# Mutating a minibinder against chorismate mutase

The target, a chorismate mutase from Bacillales: MRAIRGATTIETNSPEAIYAATKELFEEILTQNEITDSEQLTSVIITVTEDIFAAFPAKAVRETPGFEYVPVMGMQEIPVPNSLPMCIRFMVFTDLHKPLEAINHVYLRGAKVLRPDLVKEEDA

The starting binder, an 82-residue miniprotein: SKELIETLTGYDKKGRKVVGELYREGDTFYLYFYFYDANGDLDYYAKEFIDFEAKESYYDEEYYSVEEVKQAMANMMAAFLQ

The predicted pose of the binder on its target:
Amino acid sequence: MRAIRGATTIETNSPEAIYAATKELFEEILTQNEITDSEQLTSVIITVTEDIFAAFPAKAVRETPGFEYVPVMGMQEIPVPNSLPMCIRFMVFTDLHKPLEAINHVYLRGAKVLRPDLVKEEDA
Amino acid sequence: SKELIETLTGYDKKGRKVVGELYREGDTFYLYFYFYDANGDLDYYAKEFIDFEAKESYYDEEYYSVEEVKQAMANMMAAFLQ
């Protein structure tokens, strides 16, 4: 079993912003790891910082076509001083038989500061 | 008060210890992970608590069983030890 990690941020604590950012992150995780079949996923854990509370992000995963039955659990991240605010994090558990270094972790928007070494930029 | 439900201890491929502790208080679970360095000293800890819409009334409630939370804890531990 492998775990794929990801994170993103939102600017507004609203259901629309939460769902849009969650969907964006989940779809990017699927794309970058070549996951096309929900049977490749065992489960998903989503955490939010305490400043995100207008909706459950798990809904955006369940509404992803083809992934309606993937087990998803939501958690609230305990606040730590100087941590990134307005942050949504993913742990995606999968049966992919890739080496650890072949797993593509995904950091979007303001969350890129967490893993600048993993962020890939296109050459102009 | 919080009740300790489960403790897991594991070692990653570099021999570094990770300890997970799961507590319950009412409908809320508290999941703590303690990460130790190669010298056996506590390096940092991560705290997660599992709370869901039970405190909020603007959409459907979700309850997780103790077994579901224990499985999530085990999955996170396995991921940290890789």
């Amino acid at each position: 079993m492998r775990a794929i990690r990801g994170a993103t941020t939102i600017e507004t604590n609203s259901p629309e912003a939460i769902y849009a950012a969650t969907k964006e992150l989940f779809e990017e995780i699927l794309t970058q790891n070549e996951i096309t079949d929900s049977e490749q996923l065992t489960s998903v854990i989503i955490t939010v910082t305490e400043d995100i509370f207008a909706a459950f992000p798990a809904k955006a995963v369940r509404e992803t076509p083809g992934f309606e039955y993937v087990p998803v659990m939501g958690m609230q991240e305990i606040p730590v001083p100087n941590s990134l605010p307005m942050c949504i994090r993913f742990m995606v558990f999968t049966d992919l038989h890739k080496p650890l270094e072949a797993i593509n972790h995904v950091y979007l928007r303001g969350a890129k500061v967490l893993r600048p070494d993993l962020v890939k930029e296109e050459d102009a | 008060s919080k009740e300790l439900i489960e403790t897991l201890t594991g070692y990653d491929k570099k021999g570094r210890k990770v300890v997970g502790e799961l507590y319950r208080e009412g409908d809320t679970f508290y999941l703590y992970f303690y990460f130790y360095d190669a010298n056996g000293d506590l390096d940092y800890y991560a705290k997660e608590f599992i709370d869901f819409e039970a405190k909020e009334s603007y959409y459907d409630e979700e309850y997780y069983s103790v077994e579901e939370v224990k499985q999530a804890m085990a999955n996170m531990m396995a991921a940290f030890l890789q």

The site centres on the target's Val72–Glu77 strand and the loop that follows. Nearby lie a sheet surface bearing Ile45, Met91 and Phe93, a loop containing Phe56, and Arg62 on a helix. The binder initially sets its fourth strand alongside target Gln76 and Ile78, and its helix against the sheet.

All structures and outcomes here come from computation, not from measured affinities. Mutations are always in the binder, and the residues they touch belong to the target.

## Glu68Ile

Glu68, on the binder's helix, only grazes target Met73. Judged against the running best, here the starting design, Glu68Ile confers greatly diminished predicted binding. No reliable binding arrangement emerges. Isoleucine's branched side chain may suit the helix poorly, though so faint a contact cannot explain the loss.

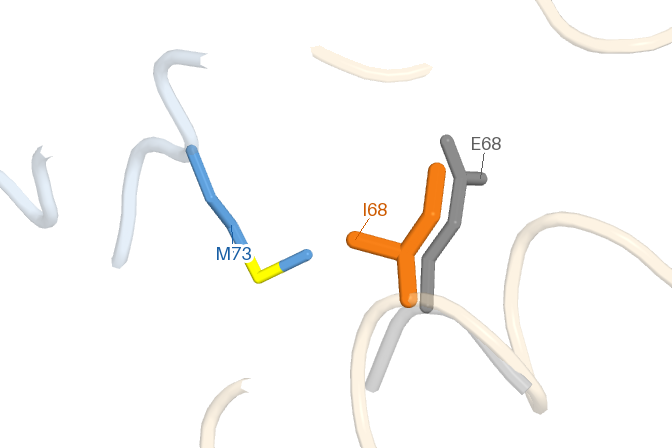
Glu68Ile overlaid on the earlier pose near Met73, with the old side chain gray, the new one orange and target residues blue. Dashes in these pictures mark polar contacts in a single prediction; the discussion ignores those that don't recur across predictions.

## Asp12Asn, Phe49Lys and Asn75Leu

Asp12 has no lasting target contact, Phe49 lies against Gln76 and shares a backbone hydrogen bond with it, and Asn75 touches Met1 and Phe93. The mutations are expected to strengthen the complex greatly, and this mutant becomes the running best.

Asn12 stays uninvolved, Lys49 keeps the backbone bond, and Leu75 rests on Phe93. Binder Tyr45 and Glu48 also gain contacts. Leucine plausibly suits an aromatic neighbour better than a polar amide does, but its contribution is not isolated.

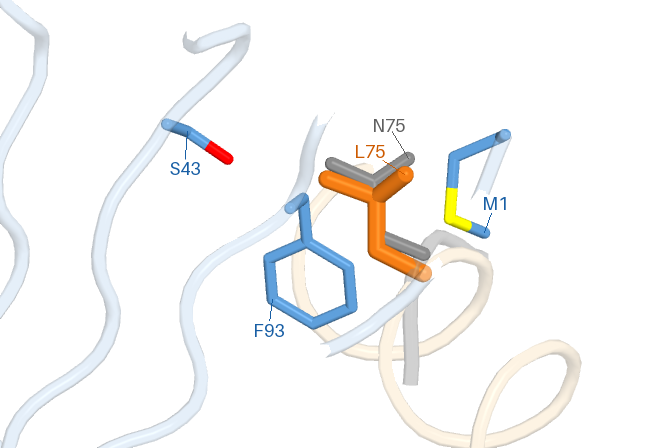
Asn75Leu with target Met1, Ser43 and Phe93.

## Glu48Val, Leu75Phe and Met76Lys

Glu48 lies against Thr47, Met75 and the similarly charged Glu77. On the helix, Leu75 meets Phe93, while Met76 nestles among Ile45, Met75 and Met91. Against the target, this mutant is predicted to perform far worse than the running best.

It finds no dependable placement. Burying lysine's charge among hydrophobic residues is a likely cost, although either other mutation could contribute.

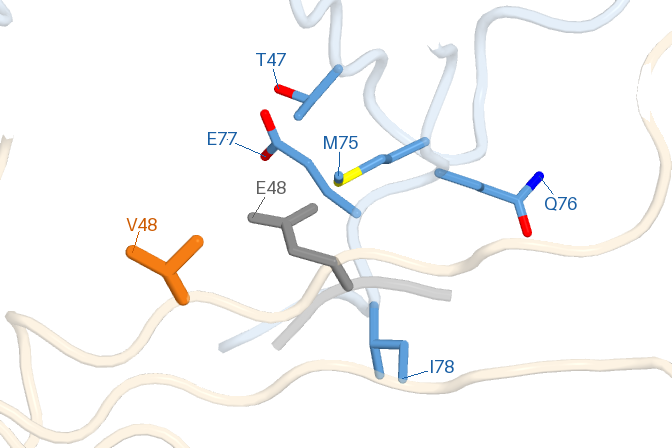
Glu48Val overlaid on the earlier pose, near target Thr47, Met75 and Glu77.

## Lys49Asn, Tyr64Phe and Phe80Leu

Lys49 pairs with the backbone of Gln76, Tyr64 touches Met73 and hydrogen-bonds to the Gly74 backbone, and Phe80 contacts Arg5 and Met91. These mutations in the binder weaken predicted binding.

Asn49 preserves the pairing. Phe64 keeps Met73 but lacks the hydroxyl to bond with Gly74, and the smaller Leu80 merely brushes Arg5. Binder Tyr45 also leaves Val80, so several losses could share the blame.

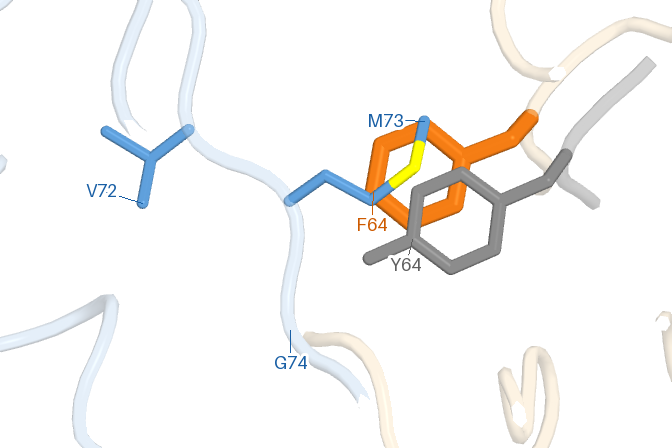
Tyr64Phe with target Val72, Met73 and Gly74.

## Asp51Asn

Asp51 sits in a binder loop and makes no persistent target contact. Evaluated computationally, Asp51Asn helps binding and joins the running best.

Asn51 makes no such contact either, so contacts do not explain the gain. Removing a negative charge might help against this acidic target, or might alter the loop's preferred shape.

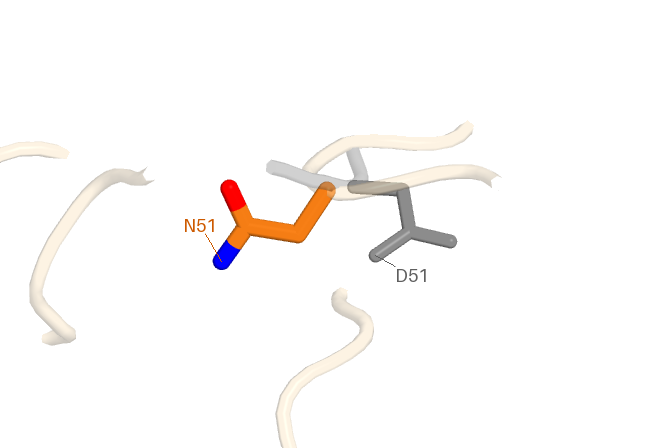
Asp51Asn, with no target residue close enough to draw.

## Phe52Ile

Phe52, in the same loop, rests against Phe56 and Gln76. Judged against the running best, Phe52Ile confers sharply diminished predicted binding.

The model cannot place this mutant with confidence. Since isoleucine is also hydrophobic, the site probably needs the reach and flat face of the ring.

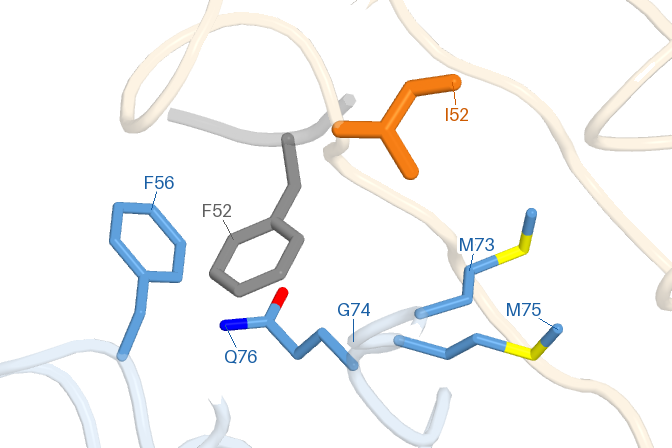
Phe52Ile overlaid on the earlier pose, near target Phe56, Met75 and Gln76.

## Lys47Tyr, Phe52Met and Glu62Pro

Lys47 lies against Ile78 and hydrogen-bonds to it, backbone to backbone. Phe52 touches Phe56 and Gln76, while Glu62 has no stable partner. The mutations are expected to weaken the complex severely.

The binder moves, leaving Tyr47 and Pro62 without lasting contacts and Met52 just skimming Gln76. This fits a need for the ring at 52, though the lost strand pairing or proline's rigidity could also matter.

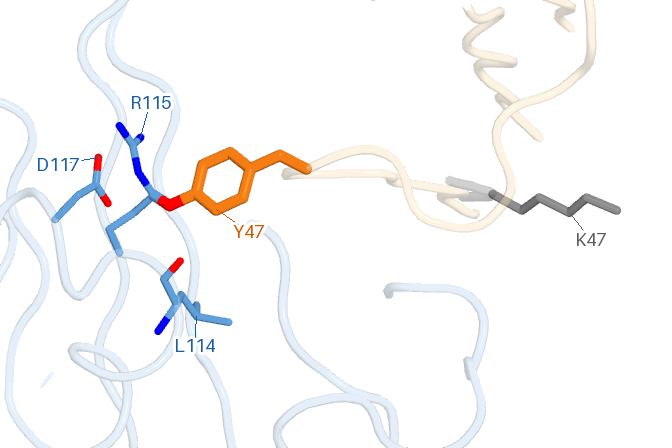
Lys47Tyr, with the old binder overlaid on the new pose, near target Leu114, Arg115 and Asp117.

## Glu68Met

Glu68 still only brushes Met73. Against the target, Glu68Met is predicted to perform worse than the running best.

Met68 does settle against Met73, but binder Tyr30 loses Ile78. With both hydrophobic replacements faring worse, this position may prefer a polar residue. An added contact does not guarantee a better interface.

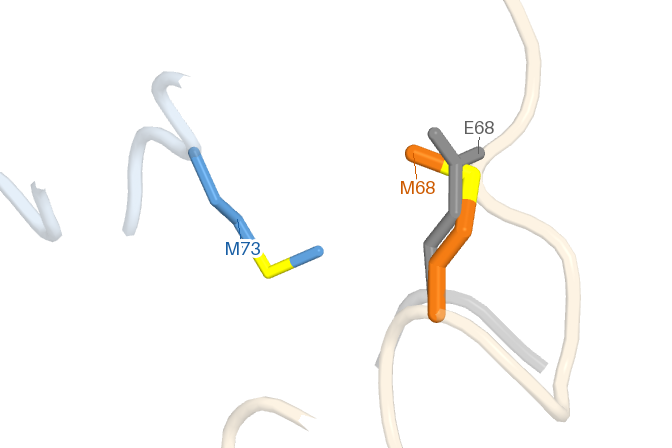
Glu68Met with target Met73.

## Tyr30Phe, Lys49Leu and Ile50Phe

Tyr30 and Lys49 both touch Ile78, Lys49 also pairs with the Gln76 backbone, and Ile50 meets Met75. Together, the mutations weaken modelled binding.

Phe30 hardly reaches Ile78. Leu49 keeps its contacts and adds packing against Gln76, while Phe50 spans Met73 and Met75. The extra hydrophobic contact brings no net benefit, and the cause of the decline is unclear.

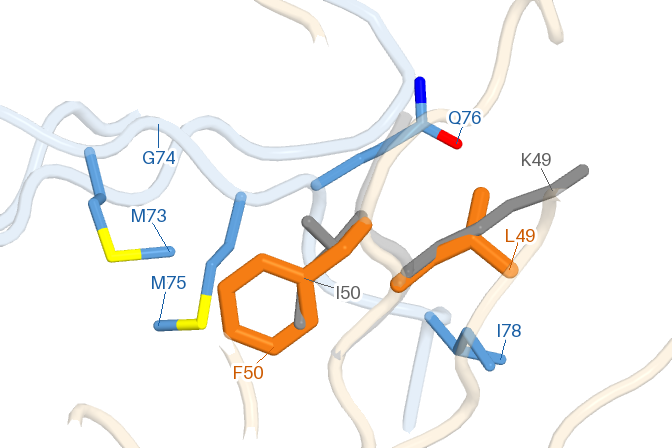
Lys49Leu and Ile50Phe with target Met73, Met75, Gln76 and Ile78.

## Tyr44Gln, Tyr45Gly and Lys47Phe

On the binder's fourth strand, Tyr44 has no regular partner, Tyr45 covers Val80, and Lys47 pairs with Ile78. In the computed evaluation, these mutations hurt binding.

The binder repositions, and none of the new residues holds a target contact. Glycine removes the ring that covered Val80 and may loosen the strand. Both aromatic replacements of Lys47 accompany lost pairing, though neither is tested alone.

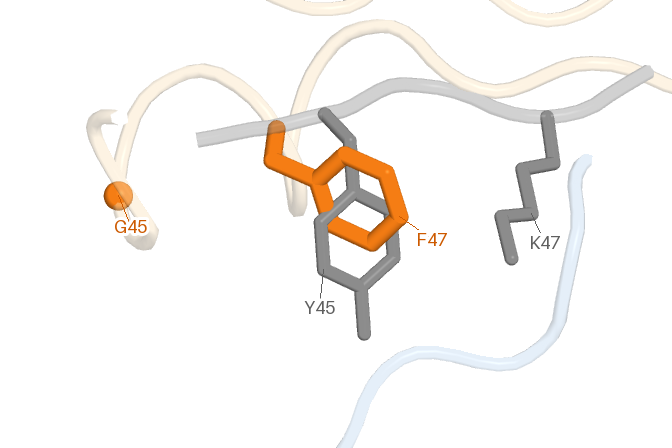
Lys47Phe and Tyr45Gly, with the old binder overlaid on the new pose and no target residue close enough to draw.

## Glu48Phe, Lys55Glu and Tyr63Arg

Glu48 touches Thr47, Met75 and Glu77, whereas Lys55 and Tyr63 make no sustained contact. Judged against the running best, this mutant confers improved predicted binding, and all its mutations are carried forward.

Phe48 keeps the same neighbours without setting a negative charge beside Glu77. Glu55 forms a backbone hydrogen bond with Phe53 and touches Ala54, while Arg63 stays uninvolved. Binder Phe52 gains Val48, although Phe80 loses Arg5. Better packing at 48 and the newly engaged loop are both plausible causes.

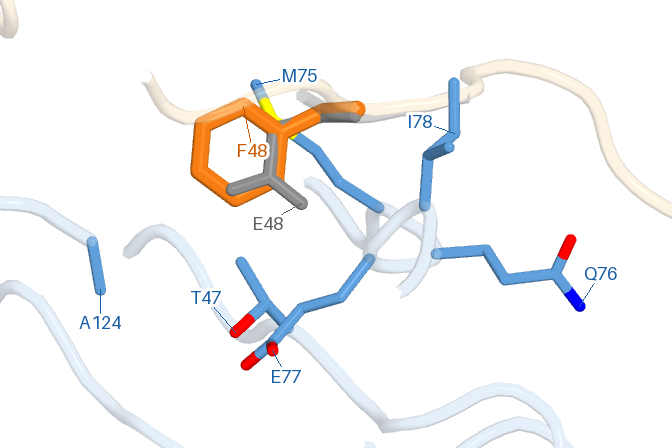
Glu48Phe with target Thr47, Met75 and Glu77.

## Glu61Lys

Glu61 now engages Arg62 through a salt bridge, a backbone hydrogen bond and packing. Glu61Lys is expected to leave the complex essentially unchanged, and is not kept.

Lys61 retains only the packing. Tolerance of a charge reversal suggests that the bridge contributes little, as is common where water competes for charged groups.

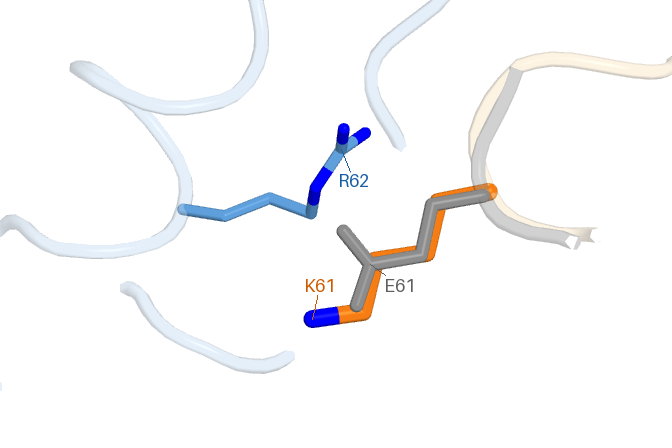
Glu61Lys with target Arg62.

## Tyr45Ile

Tyr45 lies over Val80 in the target's loop. The Tyr45Ile mutant is predicted to perform worse than the running best.

Ile45 scarcely reaches Val80. Binder Tyr44 picks up that contact, but Phe52 loses Val48 and Glu55 loses Ala54. As with glycine earlier, a smaller side chain seems unable to replace the ring.

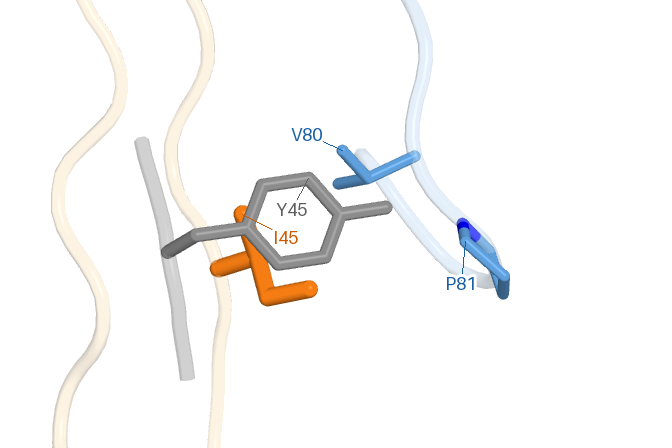
Tyr45Ile with target Val80 and Pro81.

## Tyr58Trp, Glu62Gln and Tyr64Ala

Tyr58 grazes Tyr19, Phe56 and Lys59. Glu62 touches Phe56 and forms a salt bridge with Arg62. Tyr64 contacts Met73 and hydrogen-bonds to Arg62 and the backbones of Val72 and Gly74. The mutations leave predicted binding about as it is, so the running best stands.

Trp58 spreads across Phe53, Ala55, Phe56 and Pro57, while Gln62 disengages and Ala64 only skims Met73. The larger ring may offset those losses, or the lost bonds may matter little.

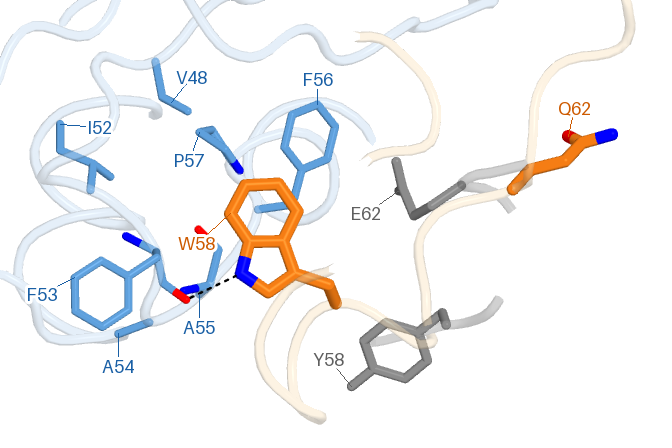
Tyr58Trp and Glu62Gln, with the old binder overlaid on the new pose, near target Phe53, Ala55, Phe56 and Pro57.

## Ser57Leu, Glu61Tyr and Tyr64Thr

Ser57 touches Phe56, Glu61 engages Arg62, and Tyr64 bonds to Arg62, Val72 and Gly74. By the model's assessment, these mutations hurt binding.

The binder sits differently: Leu57 meets Ala58, Tyr61 and Thr64 disengage, and Glu55 loses its bond to Phe53. Since other replacements at 61 and 64 are tolerated, displacement of the loop is a likelier explanation than their lost bonds alone.

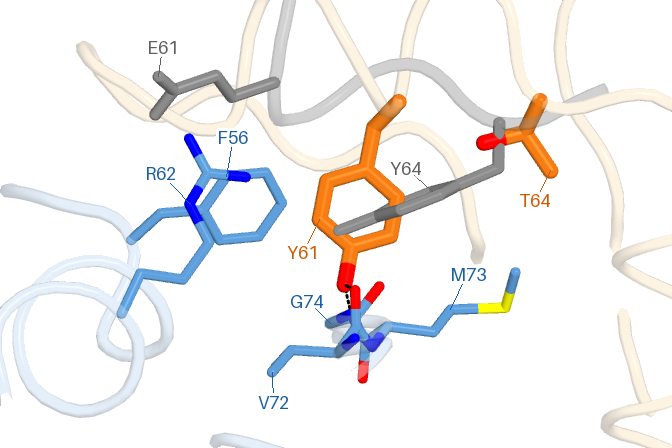
Tyr64Thr and Glu61Tyr with target Phe56, Arg62, Val72, Met73 and Gly74.

## Ala79Gly

Ala79, on the helix, lightly contacts Met1, Ala3, Arg5, Met91 and Phe93. Judged against the running best, Ala79Gly confers diminished predicted binding.

Gly79 no longer reaches Phe93. Binder Phe80 and Gln82 gain contacts, but the distant Glu55 loses its bond to Phe53. Alanine's methyl probably stabilises the helix and helps seat it on the sheet.

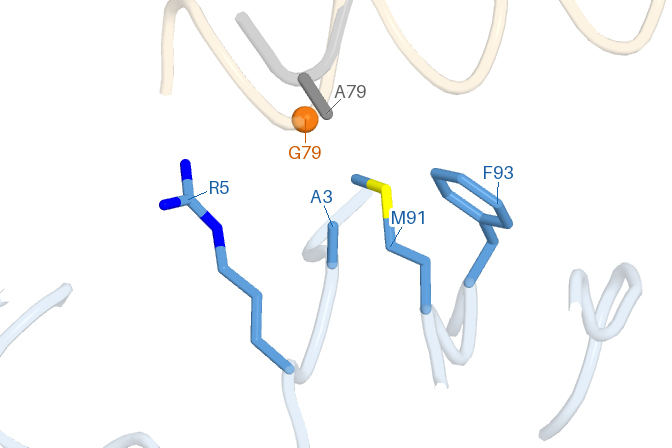
Ala79Gly with target Ala3, Arg5, Met91 and Phe93.

## Phe35Tyr, Phe48Gly and Phe52Glu

Phe35 brushes Glu122 and Asp123. Phe48 covers Thr47, Met75 and Glu77, and Phe52 contacts Val48, Phe56, Met75 and Gln76. The mutations are expected to weaken the complex.

The binder shifts, Tyr35 loses touch, and Gly48 and Glu52 make only glancing contacts. Stripping the rings from around target Met75 is the likely cost, though the mutations cannot be separated.

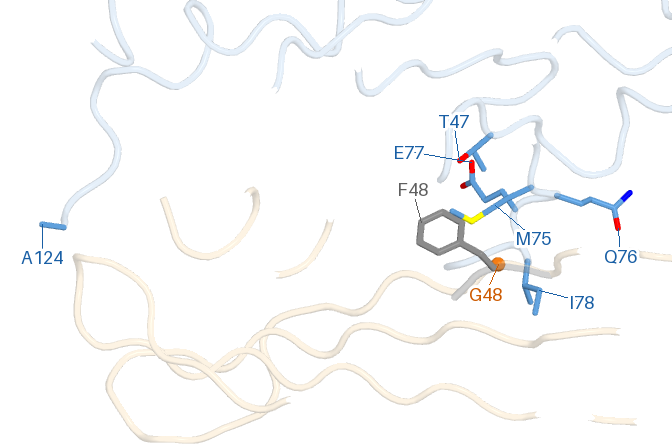
Phe48Gly with target Thr47, Met75, Gln76, Glu77 and Ile78.

## Tyr64Ala, Ala78Ile and Gln82Glu

Tyr64 touches Met73 and bonds to Arg62, Val72 and Gly74. Ala78 grazes Met1, while Gln82 bonds to the Met1 backbone and rests on Leu100. This mutant is predicted to perform on par with the running best, and is not adopted.

Ala64 loses the hydrogen bonds, Ile78 of the binder makes no lasting contact, and Glu82 keeps only Leu100. Binder Ile50 gains Met73, perhaps compensating. Tyr64 again appears dispensable, this time without Trp58.

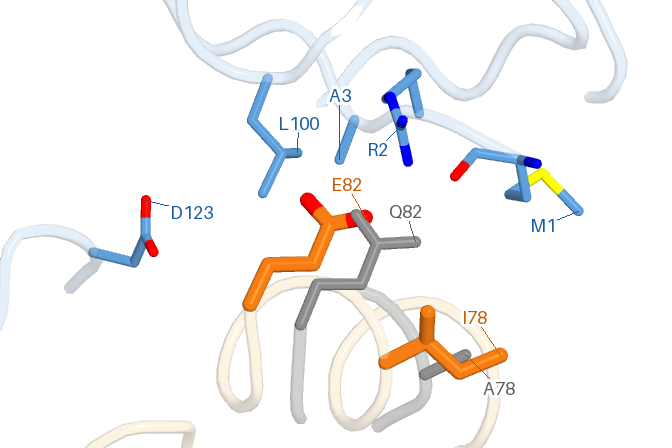
Gln82Glu and Ala78Ile with target Met1, Ala3 and Leu100.

## Lys13Leu, Glu61Asn and Glu62Ala

Lys13 grazes Leu100, Glu61 and Glu62 both form salt bridges with target Arg62, and Glu62 also touches Phe56. Computationally, the mutations neither help nor hurt binding appreciably, and they are not kept.

Leu13 remains marginal, while Asn61 and Ala62 disengage. This adds to the evidence that the bridges to Arg62 contribute little.

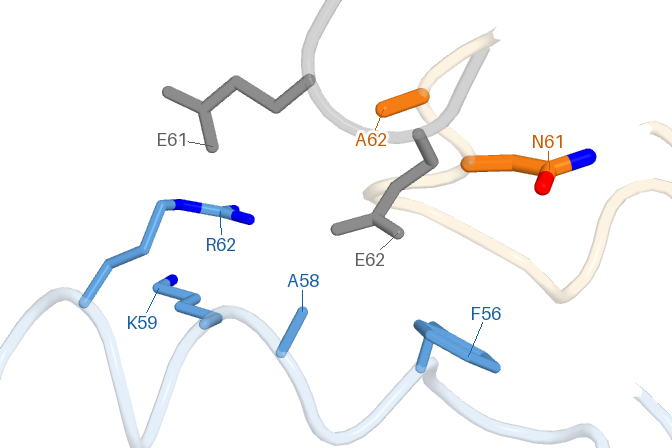
Glu62Ala and Glu61Asn with target Phe56, Ala58, Lys59 and Arg62.

## The overall best design

The final sequence: SKELIETLTGYNKKGRKVVGELYREGDTFYLYFYFYDANGDLDYYAKFKINFEAEESYYDEERYSVEEVKQAMALMMAAFLQ

It carries Asp12Asn, Glu48Phe, Phe49Lys, Asp51Asn, Lys55Glu, Tyr63Arg and Asn75Leu. Its interface is confidently modelled, and its predicted binding is far better than the starting design's.

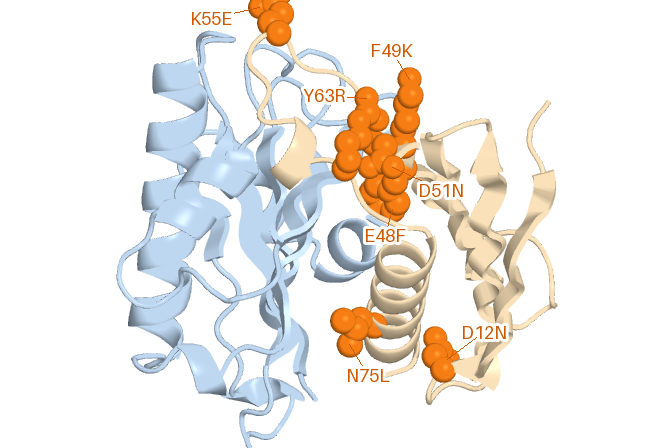
The final complex, with the target pale blue, the binder pale orange and side chains that differ from the start as orange spheres.

## What this target wants from a binder

The predictions favor a strand whose backbone pairs with target Ile78 and Gln76, through binder positions 47 and 49. The Gln76 bond survives several side chains at 49, while lysine is the safest choice seen at 47. Rings flank this pairing: Tyr45 over target Val80, Phe48 beside Met75 and Glu77, and Phe52 against Phe56. Single mutations support the rings at 45 and 52, whereas support for 48 comes only from combinations.

On the helix, the predictions favor hydrophobic Leu75 and Met76 against the target's sheet, with alanine at 79. In the loop they favor asparagine over aspartate at 51, and the best design bonds the backbone of Glu55 to target Phe53. The salt bridges to target Arg62 and the hydrogen bonds of binder Tyr64 look optional.

The changes to avoid, on these predictions, are loss of the rings at 45 and 52, hydrophobic replacements for Glu68, and glycine at 79. Less certainly, they also argue against aromatics at 47, small residues at 48 and a charge at 76.